User: A tryptophan sits on a strand of Bacteroidota TsaE, a tRNA threonylcarbamoyladenosine biosynthesis protein, beside an acidic helix and loop. How does this antibody Fv meet that site?

Target: MDTLKAKMIMSDILHRHISKSPDDLHFLCSWIEGQPAGQIWCCVGPVGAGKTSMVKQFIRQYGANPEVNSPTYSLWHQYPMKNGHVCHHLDLYRLQSLEEFIELDFFESLENEDVCFIEWPELIETYLEQEMIPFSIIQIEEDQSQREFRILKGITV

Starting Fv: VH: EVQLQQSGAEIVRSGASVKLSCAASGFTSDERRFHWVKQRPEQGLEWIGWIRSNGITKAYAPKFQGKATMTADTSSNTAYLQLSRLTSEDTAVYFCNGRWYDSSTGLLAYWGQGTTLTVSS VL: DVLMTQTPLSLPVSLGDQASISCRSSQSVQVGAGIILLEWYLQKPGQSPKLLIYKASDRFSGVPDRFSGSGSGTDFTLKISRVEAEDLGVYYCFQRRFRPKTFGGGTKLEIK

Folding the sequences together gives this model.
Amino acid sequence: MDTLKAKMIMSDILHRHISKSPDDLHFLCSWIEGQPAGQIWCCVGPVGAGKTSMVKQFIRQYGANPEVNSPTYSLWHQYPMKNGHVCHHLDLYRLQSLEEFIELDFFESLENEDVCFIEWPELIETYLEQEMIPFSIIQIEEDQSQREFRILKGITV
Amino acid sequence: EVQLQQSGAEIVRSGASVKLSCAASGFTSDERRFHWVKQRPEQGLEWIGWIRSNGITKAYAPKFQGKATMTADTSSNTAYLQLSRLTSEDTAVYFCNGRWYDSSTGLLAYWGQGTTLTVSS
Amino acid sequence: DVLMTQTPLSLPVSLGDQASISCRSSQSVQVGAGIILLEWYLQKPGQSPKLLIYKASDRFSGVPDRFSGSGSGTDFTLKISRVEAEDLGVYYCFQRRFRPKTFGGGTKLEIK
């Protein structure tokens, strides 16, 4: 928790996007897809800030099956992509311990060029740092009926 | 309660392919993973890889990439291990292992009985 | 690959003896928050491996308390306080921190 907040305060903003509705997310998702392949995106923001909406929009644009339903009972979803790779979507909100995450062996399953979105990444911060796993931060803030998406550099190799 | 039933012993010619199966019963969730482990005579245990029951997410030991192909059928709760271009070094017992962490019960781990594969020349 | 070195390769005992098996990894199998990705398995003749210990020291469900695991980093020990006939077989340590996940070479616990 606190270390991710410190990184967000100390890190330069790599990209910024302002959204007034979910329909505006198309451009943000195009920017995300335009980044080097194989990115891990840690999504940080309060409940209802738009983390899941952003991931759903990304899957609509680049997923092999454009119709996307959000399961309410699973923490790790995989979406085949048009480019033949997989988009991983994790929601760690309900995890109680790092052990539960480690038992998933999530990072072992990643192929080069898979993309990952991790909601509520705070539980695994120590693990990411210890293992030197590169990631970027998508920070979402709501202000006066609009949402700001700030892209920050996390840990790089 | 949970049981992993593996397919029967196989005798297969060198150069051919074989597909081994591991059928799970007693599962209530689709977030399970099947590990495959190889045991050659006179050698210890080797981890081949794991596959989630949805058939999409998997990881291989690098040694087995190109040799082994893991698939899964969610509707039948069955994981498969296909071995290609068989040689005498593929003669072994192959185990499947079901493993997951459940927030209410902790770690759960189950083993199939093993399948003996014999590769003949 | 992370090498897992077990000693001894063979451990003859009398029933009721204490037994001690060592496992060393070529790299630390401990991650952040002190979680140790080291396990112990027992394989009896003609059977599948069975999990005994995970996280270096936690007994799996149904494992008798005469089994205990200890260690950290790269050095680990499995102890059996009073060996019973049902404990005979081959013991393997196993690391799951790195891909490929790797087993030790095994230690055969057998009667003198």

Reply: VH covers the strand bearing the target's W76 and Q78, while basic side chains from both chains face E103, D105 and E108. All structures and binding effects here are predictions from modelled interfaces, not measurements. Numbering is sequential along each chain, and residues without VH or VL belong to the target.

User: What does VH I56L + VL R97N do?

Reply: VH I56 rests on Q78 and V86, and VL R97 forms a salt bridge with E131. Predicted binding is reduced. The leucine reaches only Q78 and the asparagine has no lasting contact, so either loss could be responsible.

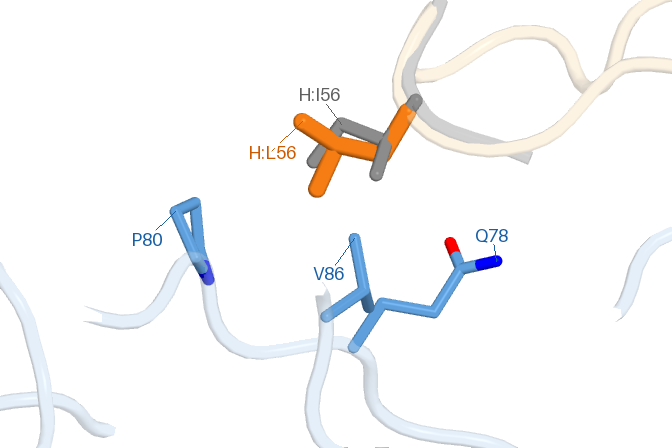
VH I56L beside Q78, P80 and V86, with the old side chain gray, the new one orange and target residues blue. Dashes in these pictures mark polar contacts in a single prediction; the discussion ignores those that don't recur across predictions.

User: And VH I56P + VH K58T + VH Y101K?

Reply: Besides VH I56's strand contacts, VH K58 grazes S109 and VH Y101 lies against E100 and E103. This mutant scores below the starting lead. Proline leaves the target, lysine keeps only E103, and VH N54 loses its hydrogen bond to Q78. Lost packing may outweigh the added charge near the glutamates.

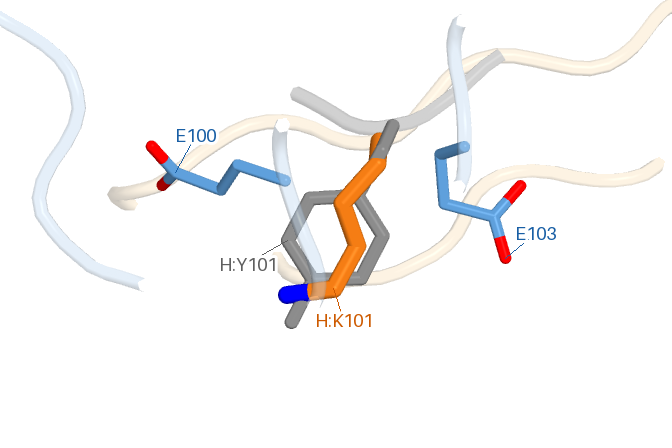
VH Y101K with E100 and E103.

User: What about VH W50N + VL R97N?

Reply: VH W50 covers D105 and S109 and hydrogen-bonds to E108; VL R97 pairs with E131. The predicted effect is negative. VH N50 keeps the hydrogen bond without the ring's packing, and salt bridges vanish at VL 97 and VH R33. Both substitutions plausibly contribute.

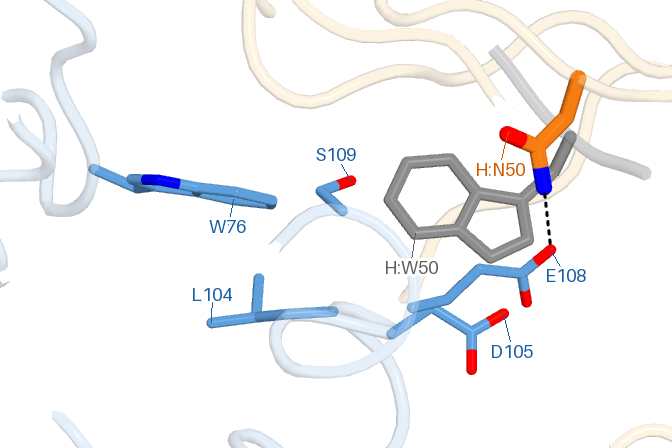
VH W50N with W76, D105, E108 and S109.

User: Is there room for VH K58S + VH A59Y + VL L37W?

Reply: VH K58 skims S109, VH A59 sits against E108, and VL L37 against I102. The mutant is a poorer predicted binder. Tryptophan still meets I102, but tyrosine finds no stable partner and neighboring contacts shift, suggesting that the larger rings fit badly.

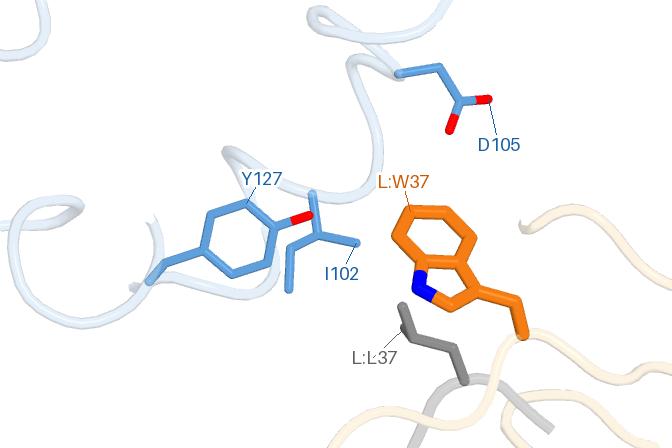
VL L37W with I102, D105 and Y127.

User: How does VH R33L + VH K58R + VL R96K fare?

Reply: VH R33 bonds to E103's backbone, leans on L104 and pairs with D105. VL R96 bridges E103 and D105, while VH K58 is peripheral. The Fv is predicted to bind more weakly. Leucine only brushes the target and lysine keeps just E103. Removing both bridges to D105 together may be the cost.

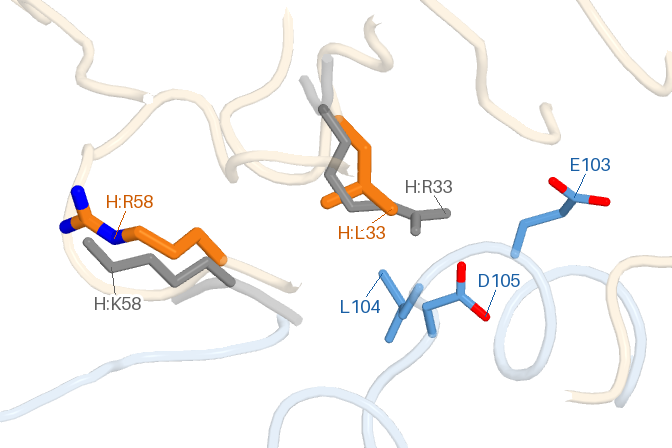
VH R33L and VH K58R, with E103, L104 and D105.

User: What happens with VH H35L + VL R96S?

Reply: VH H35 lightly touches D105, and VL R96 pairs with it and E103. Predicted binding is essentially unchanged. Serine gives up those salt bridges, but VH R33 gains one to E103, which may compensate.

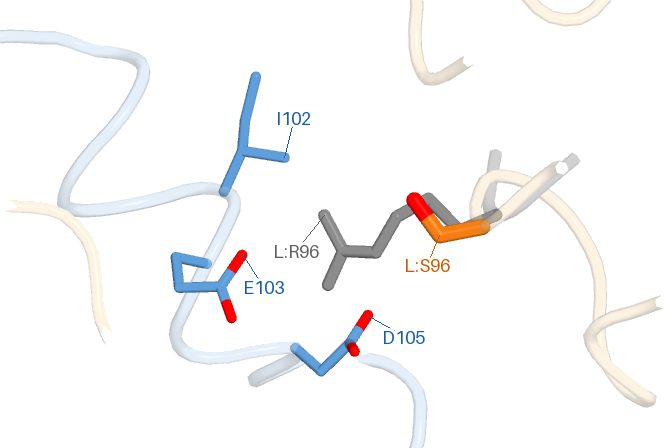
VL R96S with I102, E103 and D105.

User: And VL G32K + VL I35L + VL R96W?

Reply: VL G32 grazes L98 and Q130, VL I35 nestles against L98, E99 and I102, and VL R96 holds its acidic partners. This scores below the current lead. Lysine gains bonds to Q130 and E131, and tryptophan meets I102 and E103, but leucine misses L98 and VH W50 loses its E108 bond. Since serine was tolerated at VL 96, bulk or lost packing seems likelier than lost charge.

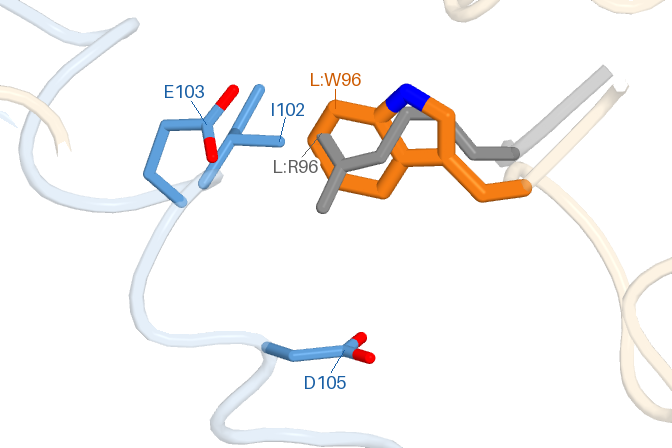
VL R96W with I102, E103 and D105.

User: What of VH R99H + VL R96K + VL R97Y?

Reply: These arginines form salt bridges: VH R99 with E103, VL R96 with E103 and D105, and VL R97 with E131. Predicted binding is greatly reduced. Histidine hardly reaches E103, lysine drops D105, and tyrosine offers E131 a neutral hydrogen bond. The acidic surface probably loses too many countercharges at once.

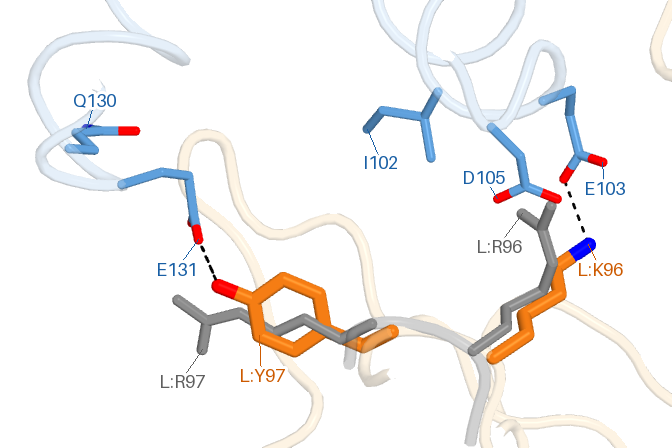
VL R96K and VL R97Y, with E103, D105 and E131.

User: How about VH L107M + VL R97L?

Reply: VH L107 just brushes E103, and VL R97 pairs with E131. The predicted effect is negative. Methionine stays marginal, leucine abandons E131, and VH D102 ends up near the like-charged E100. Every mutant replacing VL R97 has lost ground, suggesting its charge matters, though it never changes alone.

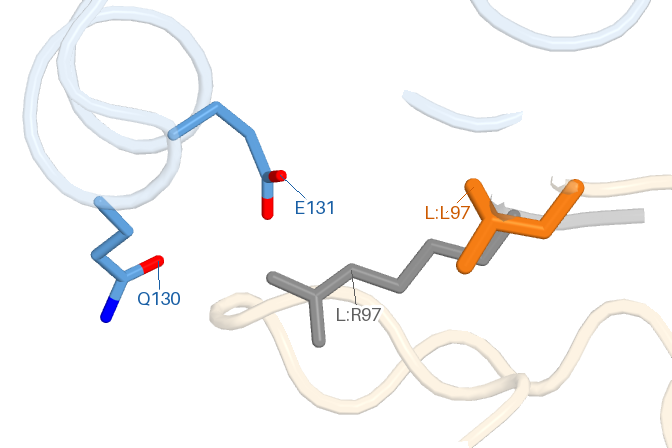
VL R97L with Q130 and E131.

User: What follows from VH S103E + VL L37S + VL K101T?

Reply: VH S103 skims E100, VL L37 contacts I102, and VL K101 bridges D105 and E108. This is a far poorer predicted binder. No reliable binding arrangement emerges, so new contacts are unknown. Added acid near E100, less hydrophobic cover and a lost positive charge could each hurt.

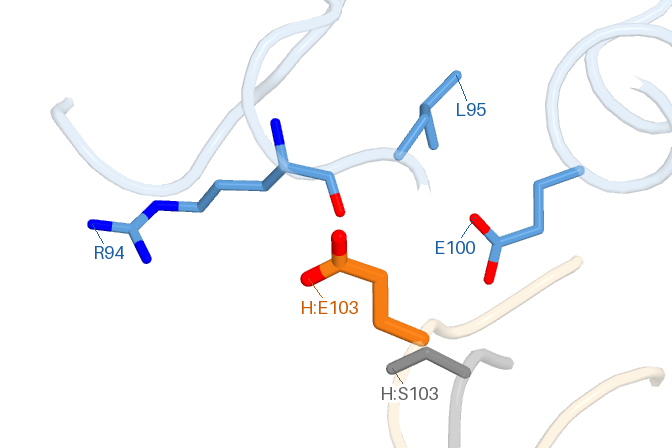
VH S103E with R94, L95 and E100.

User: And VH Y101F + VH L107I?

Reply: VH Y101 lies on E100 and E103, and VH L107 grazes E103. The mutant scores about level with the current lead. Phenylalanine also reaches E99 and isoleucine settles against E103. The ring at VH 101 apparently matters more than its hydroxyl.

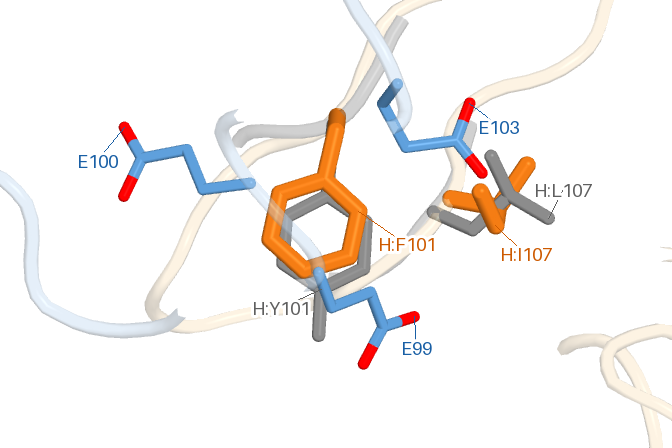
VH Y101F and VH L107I, with E99, E100 and E103.

User: What does VH A109N + VL G32A + VL R99K give?

Reply: VH A109 has no regular partner, VL G32 skims L98 and Q130, and VL R99 lies along E108, bonding to its backbone. Predicted binding is improved, making this the current lead. Alanine packs against T126 and Y127 and its backbone bonds to Q130, while VH W50 gains W76. Lysine preserves the E108 contacts and asparagine stays clear. The alanine's fit is a plausible explanation, but is not isolated.

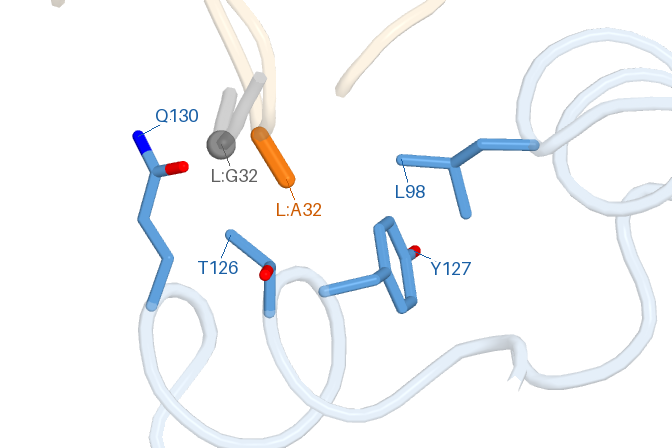
VL G32A with L98, T126, Y127 and Q130.

User: On that lead, what about VH E31D + VH T57S?

Reply: Here VH E31 has no persistent contact, while VH T57 touches W76 and Q78 and hydrogen-bonds to Q78. The mutant is predicted to bind more tightly and becomes the current lead. Aspartate bonds to S74, serine keeps W76 and the Q78 bond, and VH R33 trades E103 and D105 for W76. Shorter side chains may suit this strand, though the credit cannot be divided.

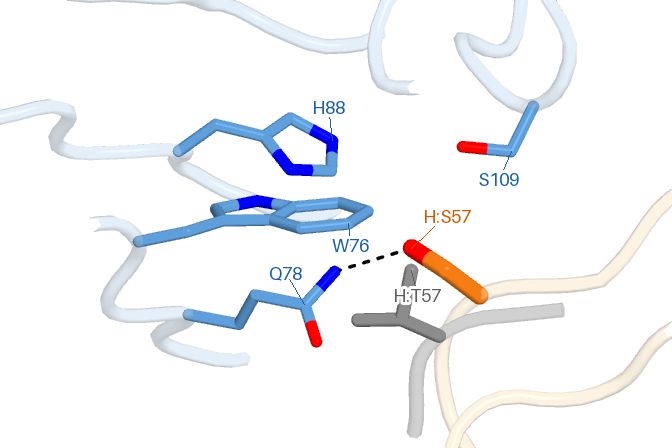
VH T57S with W76, Q78, H88 and S109.

User: And VH L108M + VL F60Y?

Reply: Neither original residue engages the target consistently. Predicted binding is about unchanged, so the current lead stays. The replacements remain out of contact too, which likely explains it.

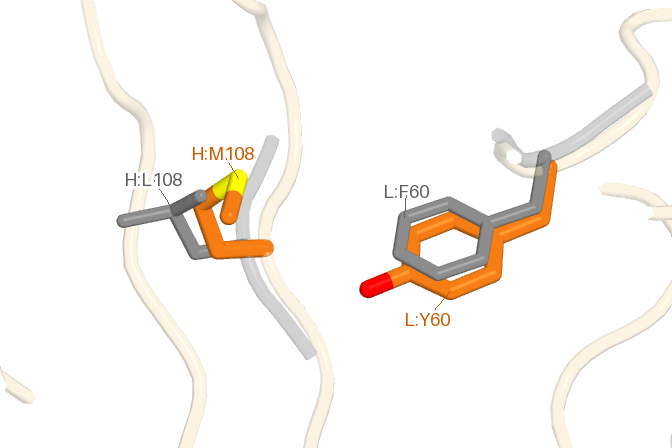
VH L108M and VL F60Y, with no target residue near enough to draw.

User: Which design comes out best, and what does this target want?

Reply: The best predicted binder, with a confidently modelled interface, carries VH E31D + VH T57S + VH A109N + VL G32A + VL R99K.

Final Fv: VH: EVQLQQSGAEIVRSGASVKLSCAASGFTSDDRRFHWVKQRPEQGLEWIGWIRSNGISKAYAPKFQGKATMTADTSSNTAYLQLSRLTSEDTAVYFCNGRWYDSSTGLLNYWGQGTTLTVSS VL: DVLMTQTPLSLPVSLGDQASISCRSSQSVQVAAGIILLEWYLQKPGQSPKLLIYKASDRFSGVPDRFSGSGSGTDFTLKISRVEAEDLGVYYCFQRRFKPKTFGGGTKLEIK

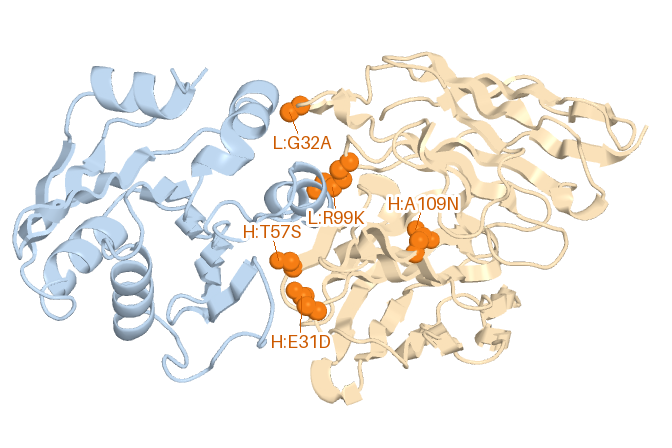
The final complex, with the target pale blue, the binder pale orange and side chains differing from the start as orange spheres.

These substitutions came in groups, so individual roles are inferred. The predictions favor positive charge facing E103, D105, E108 and E131, notably at VH R99, VL R97 and VL K101, while VL R96 appears more negotiable. They favor aromatic rings at VH 50 and VH 101, and aliphatic packing from VH I56, VL I35 and VL L37. Short polar residues at VH 31 and VH 57 suit S74 and Q78, and alanine at VL 32 suits T126 and Y127. They disfavor removing several positive charges together, adding acid near E100, and placing large rings at VH 59, VL 37 or VL 96.